Our starting design is a helical minibinder of 67 residues, modelled against beta-1,4-mannanase with its third helix supplying most of the contacts.

The target's sequence: GPLGSSACPSGATCGSYTVGGLGSRKQQVRNAGGSSLDLAVAMLETERMDTAYPYGDNKSGDAANFGIFKQNWLMLRSACAQFGGQGAGQYDNGAALNSSLGQDVSCLHQSQSHYGLDAWFAGHRNGASGLSSPNTADIAAYKAAVYWIKAQLDADSANLGNDTRFWVQVPAI

The binder's starting sequence: MPLRDMSSEELDEHLKRVFSSPEDFKEHHLDEVREMARTDFPAYFRYKMAAEALIGREELARILRGR

Structure prediction before any mutation:
């Protein structure tokens, strides 16, 4: 089998399958400025890199998620300039990310720049709790899953444009 | 009806019912969910995402581990 980087993250199962149309969607994300890391986050969070999930991911206020990366409102209003100065109750404004991939990717990059990547992963995974307590096993496992997917994308440039979806299940069930 | 064959509406009603009765889920549905995770990940992922949206990631993980 493949060498080290293709082994599943510790304590996880992983694999891949074909999702019709995903290659075209990967290209759209890349054209909007998305990196292989960004593709990995979107791929872990959604099957089709779209916003077909329930509005706000069935959450409200600071916990509401928007866009193909499922960015929470707390971090959006804190780090993305277009939402600056807004309160938890204005979370519906985050829905702009559901209809604009450009804004979605831009906010993602602003957020990662604002928090730094490690803190960004912690907050992205666990919201305010993650920002306060960033060194949990859950956050580490989420980050490992994202980097495993990124490694698949980086190892073979065909994966940046084909219909292959990589997945990770933590913990293994 | 197999979980993979449920419509979005049927799935929502199923999830509301089983998470009001954890013993029913464990006895009647947990093995099927685990089998989907092994043999039909797309079906499992759809189930997982809908369940997480309803009860949250931590609670679903506890239920799927059987604790």
């Amino acid at each position: 089998g493949p060498l080290g980087s293709s082994a599943c993250p510790s304590g996880a199962t992983c694999g891949s399958y074909t999702v019709g149309g995903l290659g075209s969607r990967k290209q759209q994300v890349r054209n909007a400025g998305g990196s292989s890391l960004d593709l990995a986050v979107a791929m872990l969070e959604t099957e089709r890199m779209d916003t077909a999930y329930p509005y706000g991911d069935n959450k409200s206020g600071d916990a509401a998620n928007f866009g193909i990366f499922k960015q929470n409102w707390l971090m959006l209003r804190s780090a993305c300039a277009q939402f600056g100065g807004q309160g938890a109750g204005q979370y519906d404004n985050g829905a702009a990310l559901n209809s604009s991939l450009g804004q979605d990717v831009s906010c993602l990059h602003q957020s990662q720049s604002h928090y730094g990547l490690d803190a960004w992963f912690a907050g992205h995974r666990n919201g305010a709790s993650g920002l306060s307590s960033p060194n949990t096993a859950d956050i580490a496992a989420y980050k490992a899953a994202v980097y495993w997917i990124k490694a698949q994308l980086d190892a073979d440039s065909a994966n940046l444009g084909n219909d292959t979806r990589f997945w990770v299940q933590v913990p293994a069930i | 009806m197999p979980l993979r064959d449920m419509s979005s509406e049927e799935l929502d009603e199923h999830l509301k019912r089983v998470f009001s009765s954890p013993e029913d889920f464990k006895e009647h549905h947990l093995d099927e969910v685990r089998e989907m995770a092994r043999t039909d990940f797309p079906a499992y992922f759809r189930y997982k995402m809908a369940a997480e949206a309803l009860i949250g990631r931590e609670e679903l993980a506890r239920i799927l581990r059987g604790r």

Along that helix, Phe41 rests on the target's Trp167, Pro42 on its Tyr17, Tyr44 on its Gln169 and Ile173, and Phe45 on its Thr46, Glu47 and Arg165. From neighbouring helices, the binder's Ala37 and Leu64 meet target Ile173, while its Arg57 reaches a polar patch. Every structure and effect here is a model's prediction, untested by experiment. Each variant is compared with its parent, the best design so far.

We begin with leucine in place of Phe41, whose ring lies against target Trp167. Predicted affinity falls, and the variant has no reliable placement on the target. Leucine probably cannot match a flat ring's contact with tryptophan.

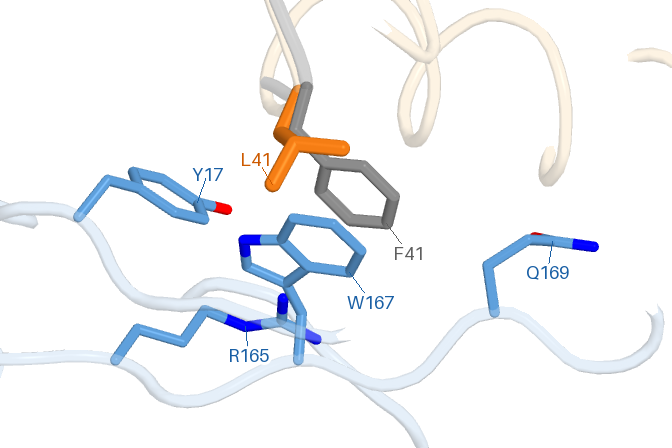
Leucine (new, orange) in place of Phe41 (old, gray), overlaid on the parent's pose, with target Tyr17, Arg165, Trp167 and Gln169 in blue. The close-ups each come from a single predicted structure, whose polar contacts are dashed; the text counts only contacts that most of the models share.

Next comes glutamate in place of Arg62, a fourth-helix residue with no lasting target contact. This variant underperforms in silico, and its position is uncertain. The charge is reversed, but the contacts offer no explanation.

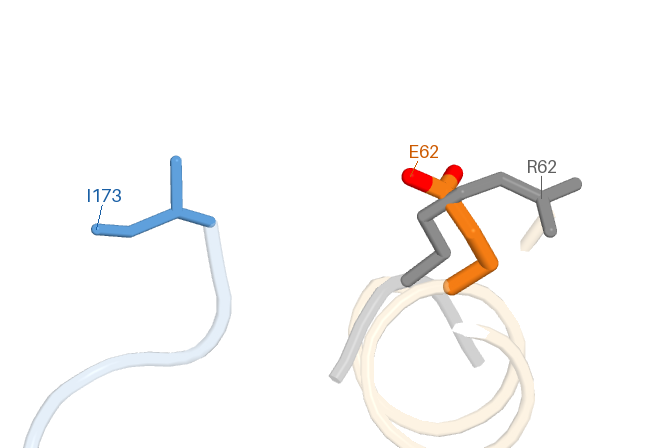
Glutamate in place of Arg62, with target Ile173.

What about alanine in place of Pro42, which leans on target Tyr17? Computed binding goes down, with no clear docking arrangement. Proline's rigid ring may both fit the tyrosine and shape the start of the helix.

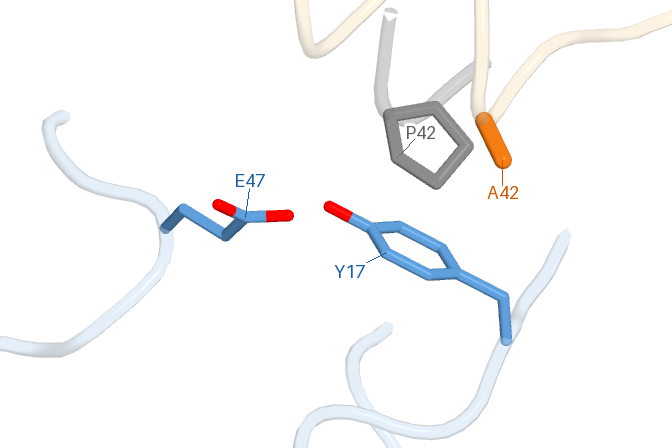
Alanine in place of Pro42, with target Tyr17 and Glu47.

Now take three mutations together: methionine in place of Ser8, tyrosine in place of Phe41, and glutamate in place of Arg62. Of the old residues, only Phe41 steadily touches the target, at Trp167. The combination outperforms the start in silico and becomes the parent.

Tyr41 keeps that aromatic contact, and Met8 grazes target Ala52, Tyr53 and Pro54. The binder's Asp12 now meets target Pro54 and hydrogen-bonds to target Asn58, and its Arg46 forms a salt bridge with target Glu47, though its Tyr44 loses a hydrogen bond to target Gln169. We cannot credit any single mutation, but notice that one that was unfavourable alone is carried along.

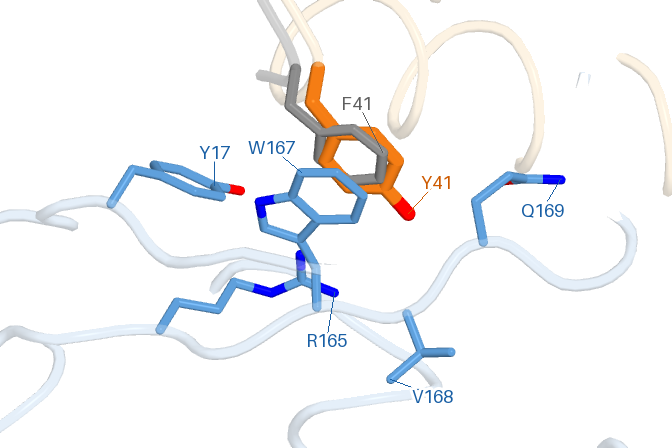
Tyrosine in place of Phe41, with target Tyr17, Trp167 and Gln169.

In this parent, binder Lys48 hydrogen-bonds to target Gln169. Leucine in place of Lys48 is predicted to destabilize the complex severely, leaving no dependable pose. Shorter and nonpolar, leucine may be unable to engage the glutamine.

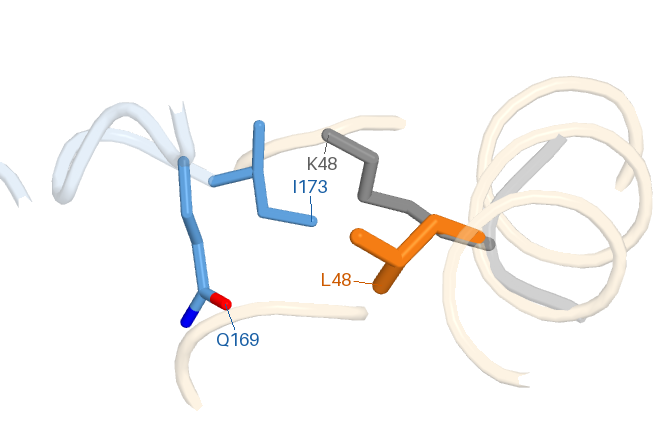
Leucine in place of Lys48, with target Gln169 and Ile173.

Back at the contact with target Tyr17, we have valine in place of Pro42. Predicted affinity falls sharply, and no convincing pose emerges. A similarly sized hydrophobic group is apparently no substitute for proline's ring.

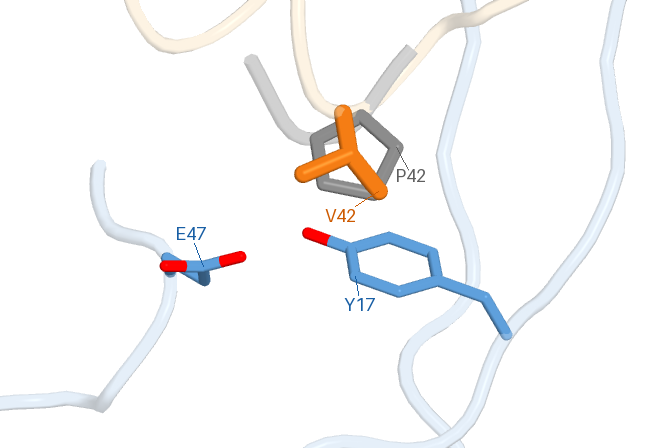
Valine in place of Pro42, with target Tyr17 and Glu47.

The next variant combines serine in place of Lys16, arginine in place of Phe45, and glutamate in place of Arg57. Lys16 brushes target Asn58, and Phe45 covers target Thr46, Glu47 and Arg165. Arg57 lies against target Arg125 despite their like charges, hydrogen-bonds to that residue's backbone and to target Asn126, and forms a salt bridge with target Asp138.

Computed binding goes down steeply, and the binder cannot be placed with confidence. Glutamate could repel target Asp138, and arginine could disrupt the packing at binder position 45, but we cannot separate these effects.

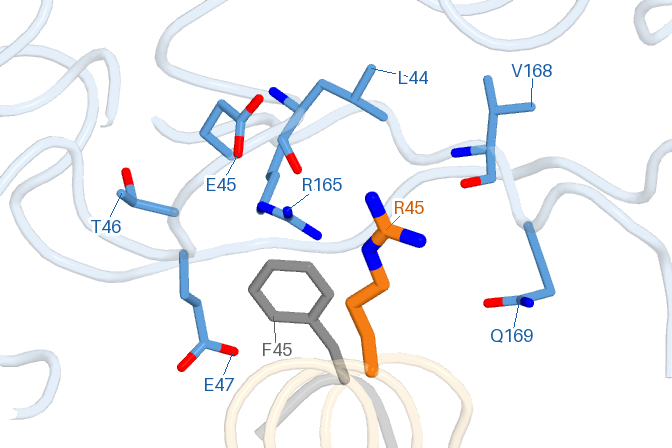
Arginine in place of Phe45, overlaid on the parent's pose, with target Thr46, Glu47 and Arg165.

Consider leucine in place of Pro42, again opposite target Tyr17. It underperforms badly in silico, with no settled pose. Alanine, valine and leucine span a range of sizes, so proline's shape or backbone constraint is probably what matters.

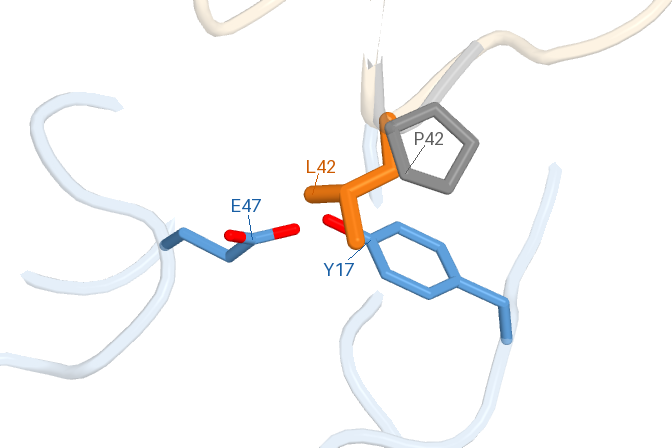
Leucine in place of Pro42, overlaid on the parent's pose, with target Tyr17 and Glu47.

Further along the third helix comes leucine in place of Ala50, which has no regular partner on the target. The mutation is predicted to boost binding and is carried forward. Leu50 reaches target Pro54, plausibly covering nonpolar surface that alanine left exposed. The binder's Lys16 gains a hydrogen bond to target Asn58, and its Met49 settles against target Tyr53 and Lys70, while its Arg46 loses the salt bridge to target Glu47.

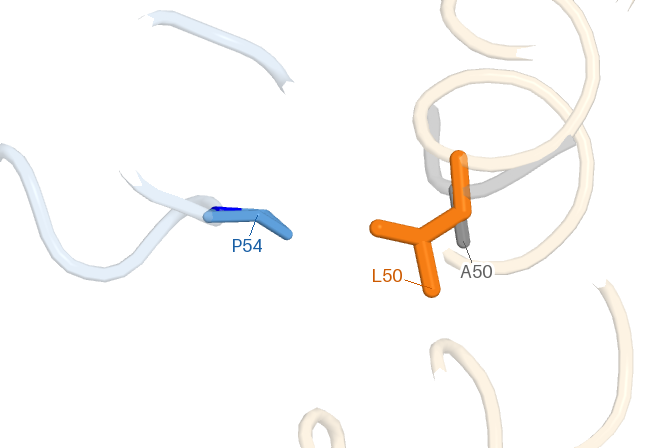
Leucine in place of Ala50, with target Pro54.

On the fourth helix, we have methionine in place of Glu58, which makes no consistent target contact. Predicted affinity falls. Met58 finds no partner either, although binder Tyr41 now touches target Gln169 and binder Arg46 regains its salt bridge. Those gains leave the decline unexplained.

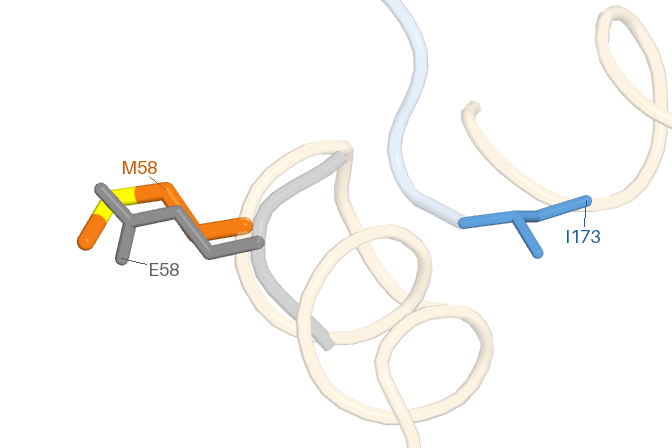
Methionine in place of Glu58, with target Ile173.

Another combination puts asparagine in place of Phe45, glutamate in place of Lys48, and isoleucine in place of Leu50. The old residues respectively cover the target's Thr46, Glu47 and Arg165, skim its Gln169, and rest on its Pro54. Together the mutations are predicted to diminish binding.

Asn45 hydrogen-bonds to target Arg165, Glu48 has no steady contact, and Ile50 stays on target Pro54. Among other shifts, binder Met49 leaves target Tyr53 and Lys70 for Thr46. One hydrogen bond may be poor compensation for the ring's packing, though any of the three mutations could contribute.

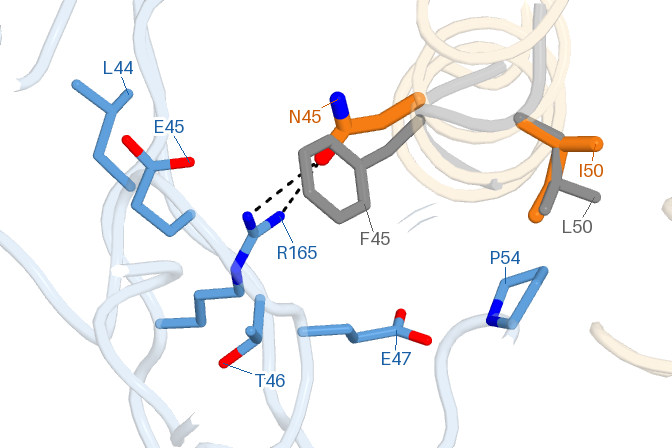
Asparagine in place of Phe45 and isoleucine in place of Leu50, with target Thr46, Glu47, Pro54 and Arg165.

Now look at glutamine in place of Leu54, which sits against target Asn58. Computed binding goes down. Gln54 only grazes that asparagine, the binder's Asp12 and Lys16 lose their hydrogen bonds to it, and Asp12 also leaves target Pro54. Leucine's packing may hold those polar partners in register.

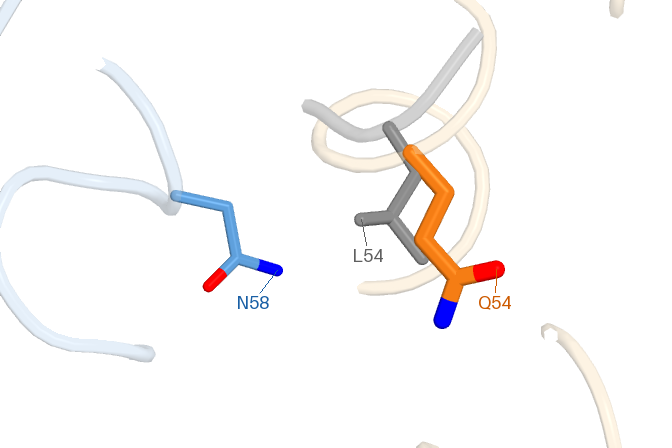
Glutamine in place of Leu54, with target Asn58.

With phenylalanine in place of Leu50, the partner of target Pro54, predicted affinity falls a long way. The ring still meets the proline, but binder Asp12 no longer does, and binder Lys16 loses its hydrogen bond to target Asn58. The extra bulk may push the first helix out of position.

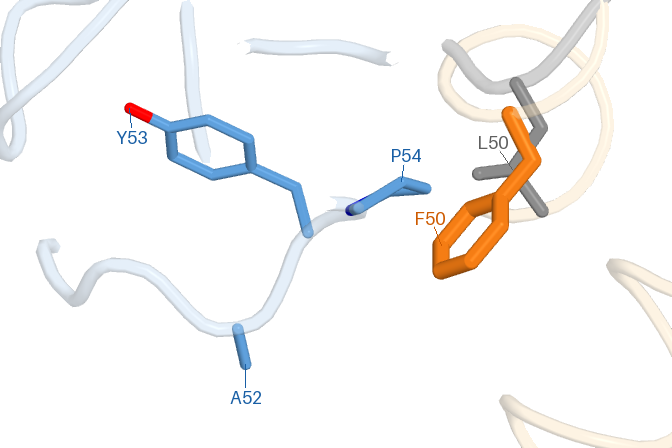
Phenylalanine in place of Leu50, with target Ala52, Tyr53 and Pro54.

Tyrosine in place of Phe45 adds a hydroxyl to the ring lying over target Thr46, Glu47 and Arg165. This is predicted to destabilize the complex greatly, and no trustworthy pose remains. The site may lack room, or a bonding partner, for the hydroxyl.

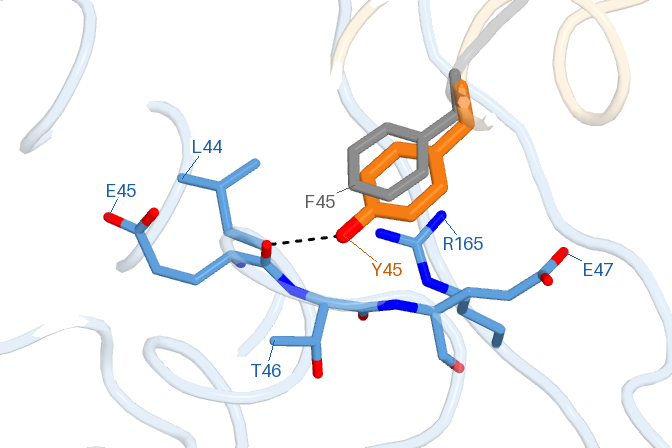
Tyrosine in place of Phe45, with target Thr46, Glu47 and Arg165.

Glutamine in place of Phe45 offers the same patch a flexible amide. The variant underperforms by a wide margin in silico, its placement unresolved. Although these target residues are polar, their carbon-rich portions seem to prefer a nonpolar ring.

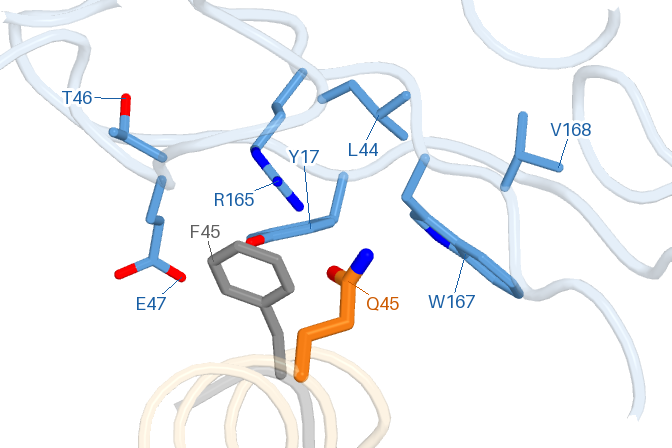
Glutamine in place of Phe45, overlaid on the parent's pose, with target Thr46, Glu47 and Arg165.

Then we have tryptophan in place of Tyr41, tyrosine in place of Phe45, and serine in place of Arg65. Tyr41 contacts target Trp167, Phe45 covers its usual patch, and Arg65 has no steady target partner. Computed binding goes down drastically, without a credible pose. Tyr45 was very costly alone and may suffice to explain this, so we learn little about the other two.

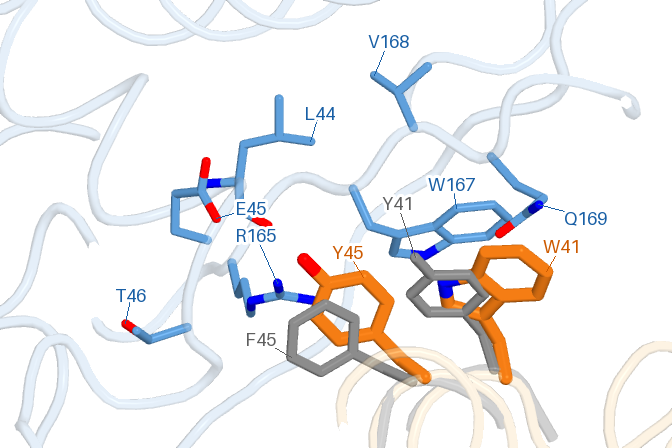
Tryptophan in place of Tyr41 and tyrosine in place of Phe45, overlaid on the parent's pose, with target Thr46, Arg165 and Trp167.

We turn to tyrosine in place of Lys48, which in this parent only skims target Gln169. Predicted affinity rises, and the mutation is kept. Tyr48 lies against the glutamine, while binder Tyr41 gains a hydrogen bond to it and a contact with target Ile173. The long, broad ring probably supplies reach and surface that leucine and glutamate lack.

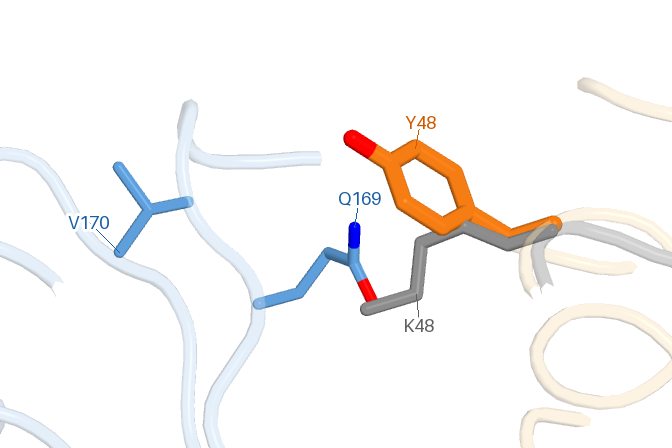
Tyrosine in place of Lys48, with target Gln169 and Val170.

That variant is the best overall. Carrying Met8, Tyr41, Tyr48, Leu50 and Glu62, it far outperforms the start in silico, and its interface is confidently predicted.

Its sequence: MPLRDMSMEELDEHLKRVFSSPEDFKEHHLDEVREMARTDYPAYFRYYMLAEALIGREELAEILRGR

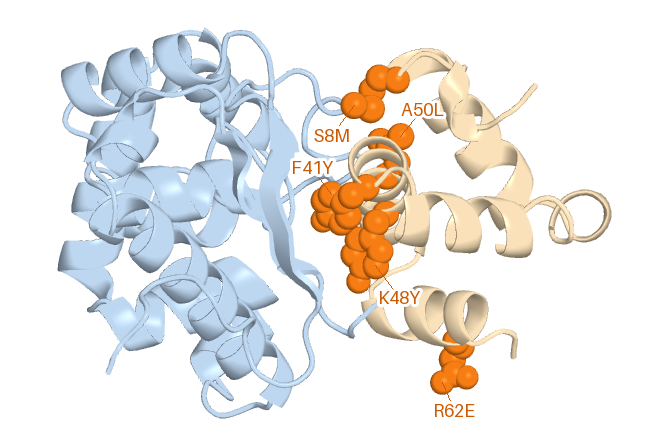
The final complex, with the target pale blue, the binder pale orange and side chains that differ from the start as orange spheres.

So what does this target want? The predictions favor a third helix rich in rings: proline at 42 against target Tyr17, phenylalanine at 45 over target Thr46, Glu47 and Arg165, and tyrosines at 41, 44 and 48 around target Trp167, Gln169 and Ile173. They also favor leucines at 50 and 54, against target Pro54 and Asn58. Polar contacts flank this core, although none was probed alone: binder Asp12 and Lys16 hydrogen-bond to target Asn58, and binder Glu52 and Arg57 pair with target Arg125 and Asp138 respectively.

On the binder, the predictions argue against replacing Pro42 or Phe45, and against leucine at 41 or 48, phenylalanine at 50 and glutamine at 54. Even where the target's residues are polar, they often favor a well-fitted ring or nonpolar side chain over an added polar group.